Engineer: How does a small protein grip a surface where hydrophobic side chains and exposed backbone lie among acids and lysines? That is the problem this site on a DJ-1/PfpI family protein poses for a 70-residue minibinder.

The target is: MKVMVPLADGFEEIEAFAVIDILRRAGIEVDTVGLKGSIVESKHGVRVMADKRLNEINADKYDAIILPGGSPGYKNLANSNKLMEILKKFNDENKLIGAICASPLILAREGLLNDKKATAYPGLERKLPHPRGGRVVVDDNIVTSQGPGTAVEFALKIVEILAGVTKAERLKRELVV

The starting binder is: MTEEDVRAYEAIMETAQEKGDYRFTDDEAKILRKMLKRARELGDLHTRFLARRALIAYRSGRRFIFRRRR

Computed backbone of the complex, before any changes:
Amino acid sequence: MKVMVPLADGFEEIEAFAVIDILRRAGIEVDTVGLKGSIVESKHGVRVMADKRLNEINADKYDAIILPGGSPGYKNLANSNKLMEILKKFNDENKLIGAICASPLILAREGLLNDKKATAYPGLERKLPHPRGGRVVVDDNIVTSQGPGTAVEFALKIVEILAGVTKAERLKRELVV
Amino acid sequence: MTEEDVRAYEAIMETAQEKGDYRFTDDEAKILRKMLKRARELGDLHTRFLARRALIAYRSGRRFIFRRRR
């Protein structure tokens, strides 16, 4: 299983790194993908070097895409036409699409949640067509979560989907969750 | 769904993953549909994810492209 995590300036550190850390512990390949360049600055000023740039990737190689939140991070993700095309292609192929915090609003805007239950950052879920109050919500190929405080649960659910419940439960114990 | 059907599903998916470029037959699709129904009943999200992707590829006439690369 191979996963892409797109990073834009203003991304939420906890949400991005919980996904990266936990999926890699599970043996899932994770590429961090910078939208414009290799250096991306997080919401709280951490500079990271992404593994790849968006213009360098072959989307066909990935089984899942996971959108971290953060303001302005999620808005910067939403402004990438290439990323929106990738989301649509993943949805058509039933690849896994994850979004946390405000990033579920991106999926709603692109029409990917029209028939799907989802959650978002508290208060934003009312902007979704089928909002739910759960900390992590799975509907078909879409997995959504609320924010930094649910990021570990979100990542463990992604491991369950991509690698199975036995591995997810083992990691839950190892992470002391 | 029988134990034989479960083993058939596992063999089908192992072959598809190993080859990475696989076209399911009509008979294999019958097994995939049975397994998808079982996975939904059991709450087995991993099997549901795999079986549904495989069935979408089958219905589209597309090859299943799902493998690990080294």
């Amino acid at each position: 299983m191979k996963v892409m995590v797109p990073l834009a300036d203003g991304f939420e550190e906890i949400e991005a790194f919980a996904v990266i850390d936990i999926l890699r512990r599970a043996g899932i390949e994770v590429d961090t993908v910078g939208l414009k360049g290799s250096i991306v600055e997080s919401k709280h000023g951490v500079r990271v070097m992404a593994d790849k740039r968006l213009n360098e990737i072959n989307a066909d190689k990935y089984d899942a895409i996971i959108l971290p939140g953060g303001s302005p991070g999620y808005k910067n993700l939403a402004n990438s036409n290439k990323l929106m095309e990738i989301l649509k292609k993943f949805n058509d192929e039933n690849k896994l699409i994850g979004a946390i915090c405000a990033s579920p609003l991106i999926l709603a805007r692109e029409g990917l949640l029209n028939d799907k239950k989802a959650t978002a950052y508290p208060g934003l879920e009312r902007k979704l067509p089928h909002p739910r109050g759960g900390r992590v919500v799975v509907d078909d190929n879409i997995v959504t979560s609320q924010g930094p405080g649910t990021a570990v649960e979100f990542a463990l659910k992604i491991v369950e989907i991509l690698a199975g419940v036995t591995k997810a439960e083992r990691l839950k114990r190892e992470l002391v969750v | 769904m029988t134990e034989e059907d479960v083993r058939a599903y596992e063999a089908i998916m192992e072959t598809a993953q190993e080859k990475g470029d696989y076209r399911f037959t009509d008979d294999e699709a019958k097994i995939l549909r049975k397994m998808l129904k079982r996975a939904r009943e059991l709450g087995d999200l991993h099997t549901r994810f795999l079986a549904r992707r495989a069935l979408i590829a089958y219905r589209s006439g597309r090859r299943f492209i799902f493998r690990r690369r080294r």

Analyst: The structures are computed, and each substitution's effect is inferred from those predictions rather than measured. The binder docks mainly through helix 3. Its L45 and F49 cover a hydrophobic patch around target I161, H46 and R48 hydrogen-bond to target backbone, and R52 and R53 form salt bridges with target D140 and D63, respectively. Each step alters the template, meaning the best binder so far.

Engineer: Is predicted binding worse or better with L45R+F66W?

Analyst: Far worse. In the template, L45 rests against target I161 and the loop residue F66 against target M1, whereas the variant cannot be placed reliably. A charge beside isoleucine or a bulkier ring beside methionine could be responsible, but this step cannot separate them.

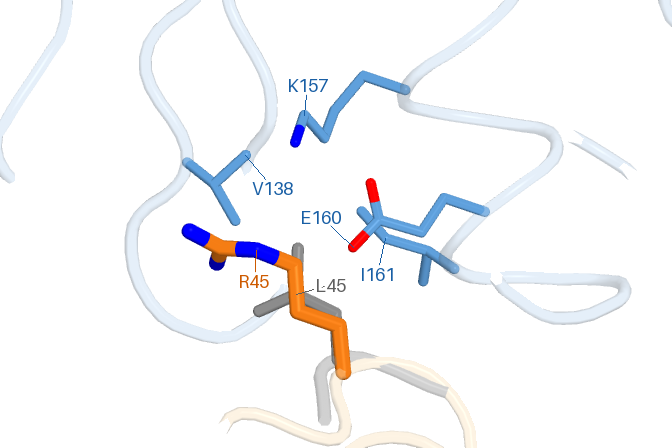
L45R near target V138, K157, E160 and I161, with the old side chain gray, the new one orange and target residues blue. The close-ups each come from a single predicted structure, whose polar contacts are dashed; the text follows the consensus of the predictions, so the two can differ.

Engineer: Is complex formation predicted to be favoured or disfavoured by F49I?

Analyst: Strongly disfavoured. Binder F49 spans target M1, K95, L96, I161 and L162. Isoleucine keeps L96 and I161 and adds target N141, but loses the rest. Its short, beta-branched shape may fit poorly, and new contacts from binder L50 to target M1 and binder R53 to target K95 do not compensate.

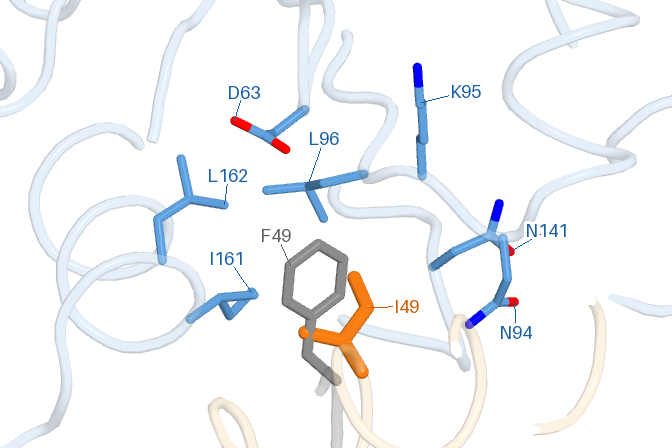
F49I among target K95, L96, N141, I161 and L162.

Engineer: Does modelled binding survive L45H+R53N intact?

Analyst: No, it weakens greatly, and the binder's placement becomes uncertain. Histidine is more polar than the leucine facing target I161, and neutral asparagine cannot reproduce the salt bridge to target D63. Either could matter.

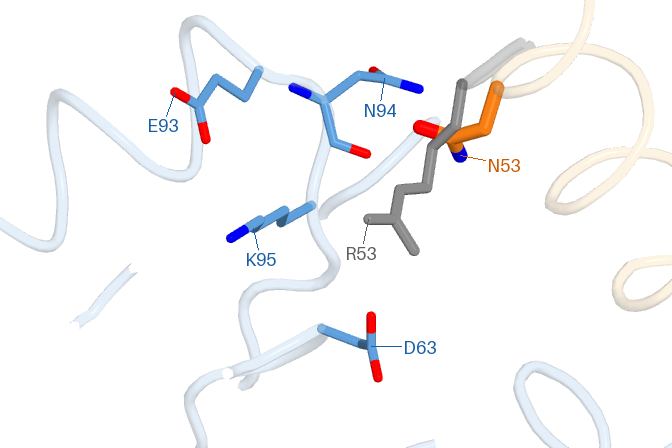
R53N beside target D63, E93, N94 and K95.

Engineer: In which direction does Q17F push predicted binding?

Analyst: Nowhere; it stays about level. Binder position 17, on helix 1, makes no lasting target contact with either side chain. Elsewhere, binder R53 meets target K95 and binder I56 meets target E93, without evident benefit.

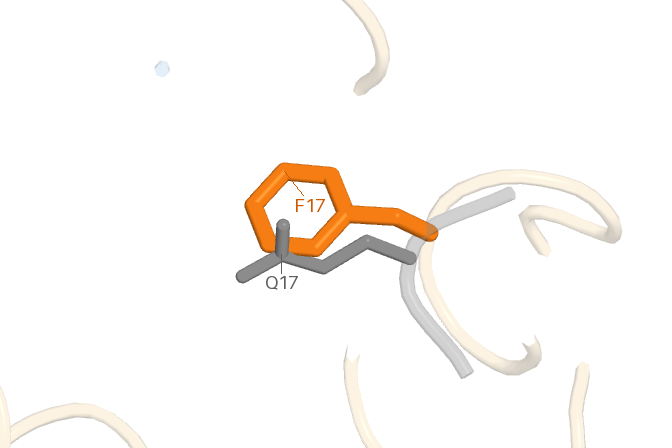
Q17F, with no target residue near enough to draw.

Engineer: Might the R53H variant be expected to bind more poorly?

Analyst: Yes, much poorer binding is expected, with no dependable docking arrangement. Binder R53 pairs with target D63 and lies against target N94. Histidine is shorter and mostly neutral, so it probably cannot sustain that salt bridge. Here the damage traces to position 53 alone.

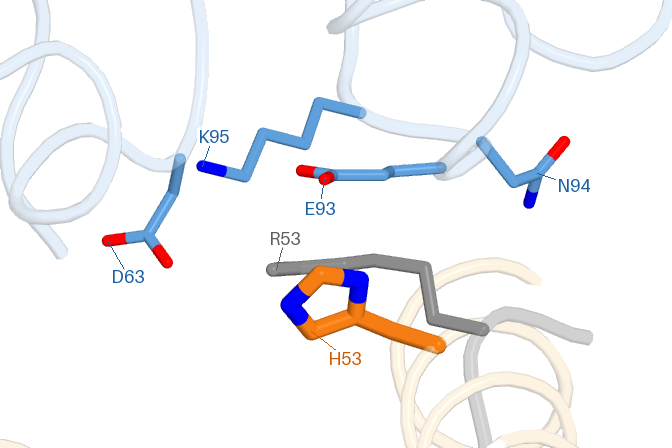
R53H near target D63, E93, N94 and K95.

Engineer: Is computed binding worse or better with H46N+R53L?

Analyst: Far worse, again without a trustworthy placement. Binder H46 hydrogen-bonds to the backbone of target I161 and L162, which asparagine might not reach. But leucine also removes the charge facing target D63, and that could suffice, so the importance of H46 remains open.

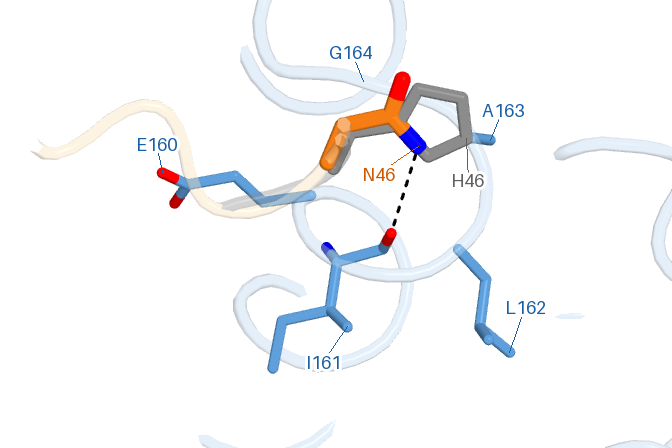
H46N beside target I161, L162, A163 and G164.

Engineer: Is the modelled complex favoured or disfavoured by R69Y?

Analyst: Neither. This binder loop position holds no steady contact as arginine or tyrosine, which may explain its tolerance. The starting design remains the template.

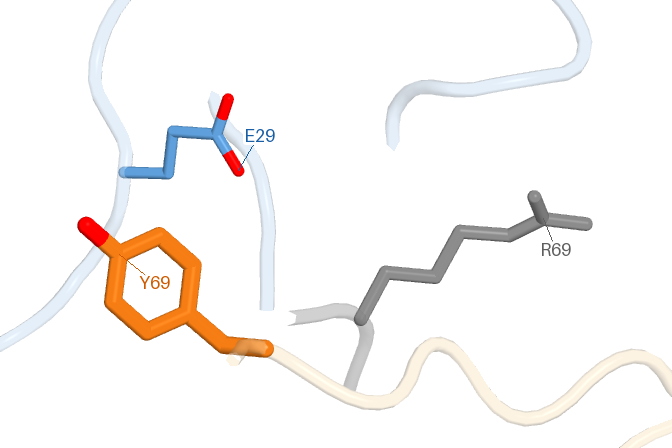
R69Y near target E29, with the old binder laid onto the new pose.

Engineer: Does predicted binding survive R52K intact?

Analyst: Yes, and it improves, so this becomes the template. Lysine keeps the salt bridge to target D140 and the contact with target N94, while packing less against D140. Binder R53 also settles against the like-charged target K95. The smaller charged group may fit more comfortably, though the contacts do not clearly explain the gain.

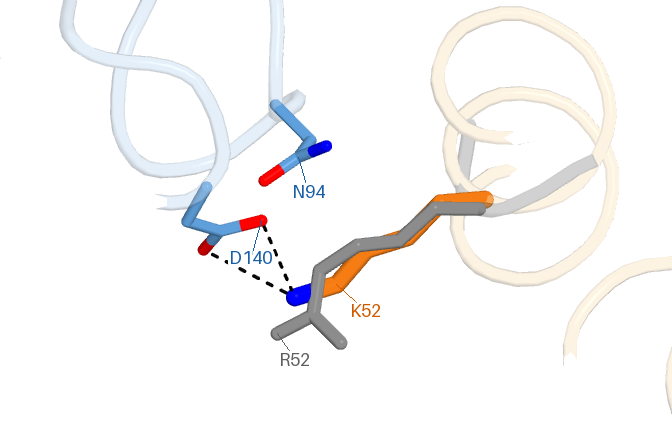
R52K beside target N94 and D140.

Engineer: Which way does L50M move computed binding?

Analyst: It stays about where it is. Binder L50 only grazes target M1, and methionine makes fuller contact. That extra hydrophobic contact brings no clear advantage, so the template keeps leucine.

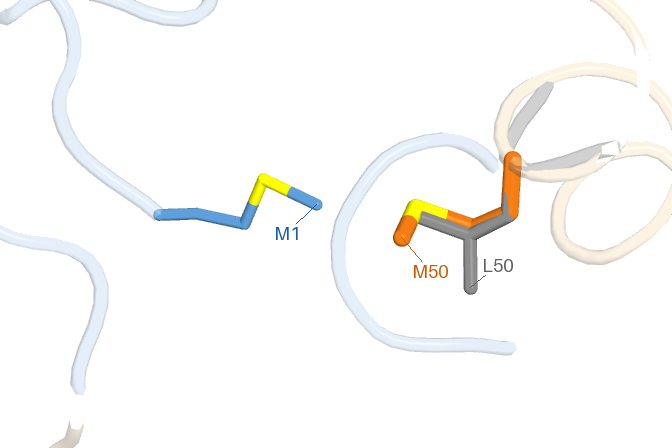
L50M next to target M1.

Engineer: Might R69K be expected to weaken binding?

Analyst: No; predicted binding is similar. The binder loop keeps its positive charge, and neither side chain engages the target consistently. The substitution is not carried forward.

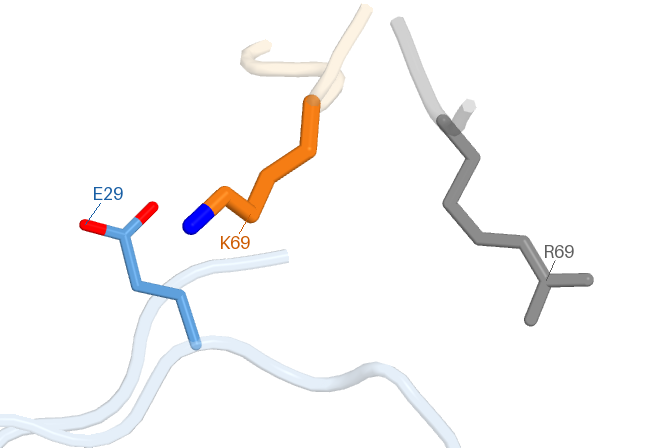
R69K near target E29, with the old binder overlaid on the new pose.

Engineer: Is modelled binding worse or better with F49L+I56V?

Analyst: Neither, so the template stands. Binder L49 touches target L96, N141 and I161 but gives up M1, K95 and L162, while binder V56 keeps target E93 and loses N94. Binder L50 and F66 pick up target M1. Leucine has the same partners that isoleucine has in the much poorer F49I variant, so those contacts cannot explain the difference. Branching may matter, as may the accompanying K52 or V56.

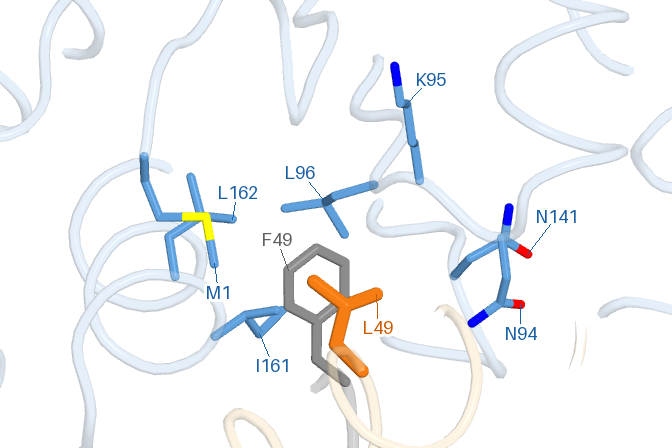
F49L among target M1, L96, N141, I161 and L162.

Engineer: Do the predictions favour or disfavour complex formation with K52I+R67K?

Analyst: They disfavour it. Binder I52 still meets target N94 but cannot form a salt bridge with D140. In the template, the loop residue R67 pairs with target E29, lies against the like-charged target K2 and hydrogen-bonds to the backbone of target K61; lysine merely brushes target M1. Both substitutions remove a salt bridge, so neither can be singled out.

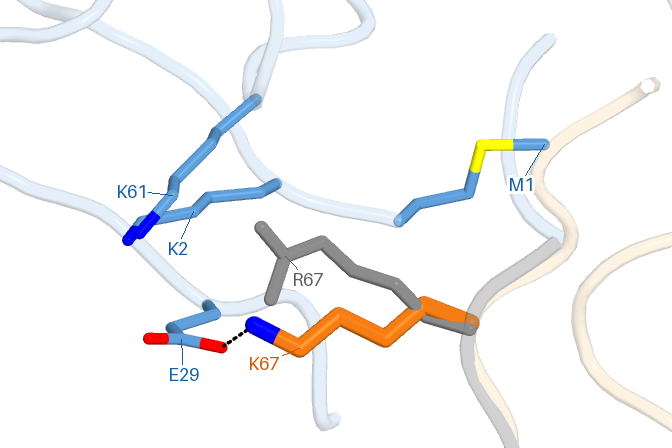
R67K near target M1, K2, E29 and K61.

Engineer: Does computed binding come through I56E+R62K intact?

Analyst: No, it weakens. Binder I56 lies across target E93 and N94, whereas glutamate retains only E93, plausibly an uncomfortable meeting of acids. Binder R53 also loses its packing against target D63. Binder position 62 only skims target E93 either way, making I56E the likelier cause, though it is not isolated.

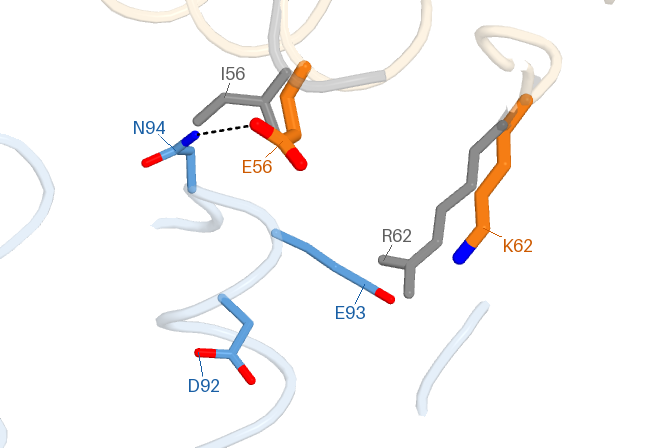
I56E+R62K near target D92, E93 and N94.

Engineer: In which direction does F49W+I56V push predicted binding?

Analyst: Upward, and both substitutions join the template. Binder W49 covers target M1, L96, I161 and L162 and adds a hydrogen bond to the backbone of target N94, which phenylalanine's ring cannot offer. Binder V56 keeps target E93 and N94. Elsewhere, binder F66 gains target M1, while binder R48 loses its hydrogen bond to target D140's backbone. Since F49L+I56V is neutral on the same template, the comparison points to tryptophan, although valine's own contribution is unknown.

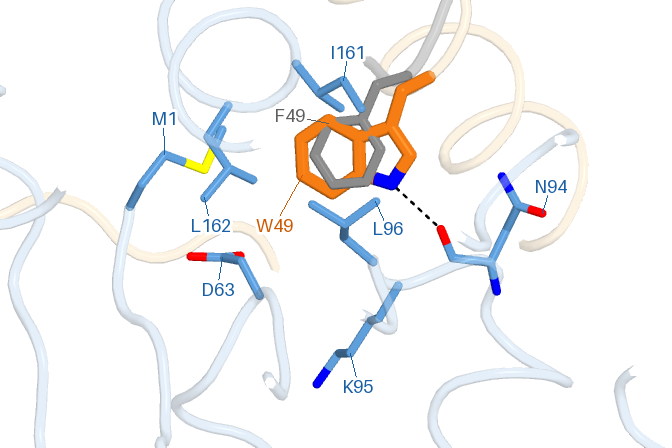
F49W among target M1, N94, L96, I161 and L162.

Engineer: Might the Q17F+T47N variant be expected to bind more poorly?

Analyst: No; similar binding is expected, and the template stays. Neither binder position has a persistent target contact before or after. Even on helix 3, position 47 appears to lie outside the binding face.

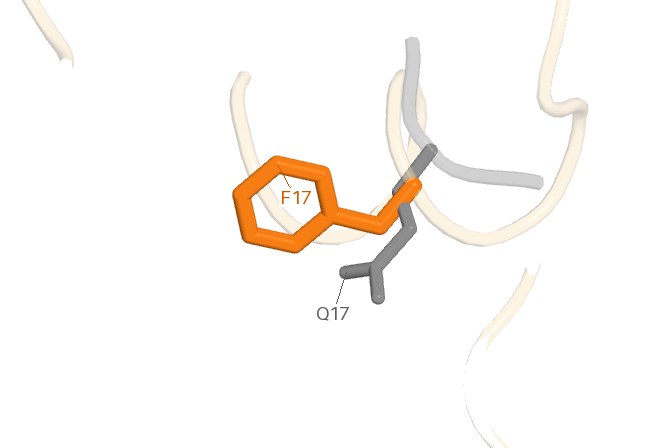
Q17F, with no target residue within drawing distance.

Engineer: Is predicted binding worse or better with I65H+R69Y?

Analyst: Neither; it is about unchanged. Binder position 65 trades a glancing contact with target D60 for one with D63. Binder R69 only skirts target E29, whereas tyrosine leans on target M1 and K2 and hydrogen-bonds to the backbone of target K61. These added loop contacts bring no net gain, and neither substitution is kept.

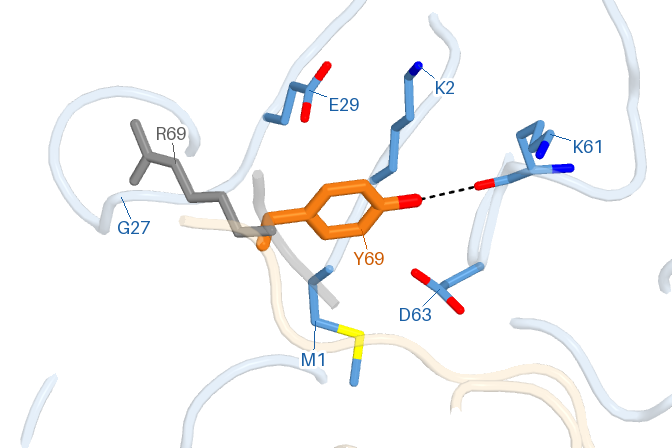
R69Y near target M1, K2, E29 and K61.

Engineer: Which design comes out best overall?

Analyst: The one carrying F49W+R52K+I56V. It is predicted to bind far better than the starting design, and its interface is modelled with confidence.

Its sequence is: MTEEDVRAYEAIMETAQEKGDYRFTDDEAKILRKMLKRARELGDLHTRWLAKRALVAYRSGRRFIFRRRR

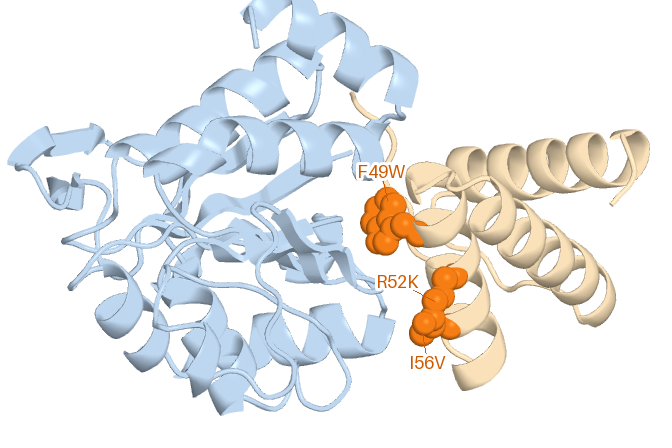
The final complex, with the target pale blue, the binder pale orange and the side chains of F49W+R52K+I56V as orange spheres.

Engineer: What does this target want from a binder?

Analyst: The predictions favour a helix with a hydrophobic centre and positive charges beside it. Binder position 49 does best with tryptophan, which covers the patch around target L96 and I161 while hydrogen-bonding to backbone. Position 53 favours arginine facing target D63, and position 52 favours lysine over arginine facing target D140. Valine or isoleucine suits position 56, against target E93 and N94. Binder L45 and F66 add hydrophobic contact and H46 bonds to target backbone, although none is tested alone.

The predictions argue most directly against isoleucine at binder position 49 and histidine at 53. Paired substitutions also suggest avoiding polar residues at 45, an acid at 56 and the loss of salt bridges at 52, 53 or 67. The changes tried at 17, 47, 50, 65 and 69 make little predicted difference, even when they add contacts.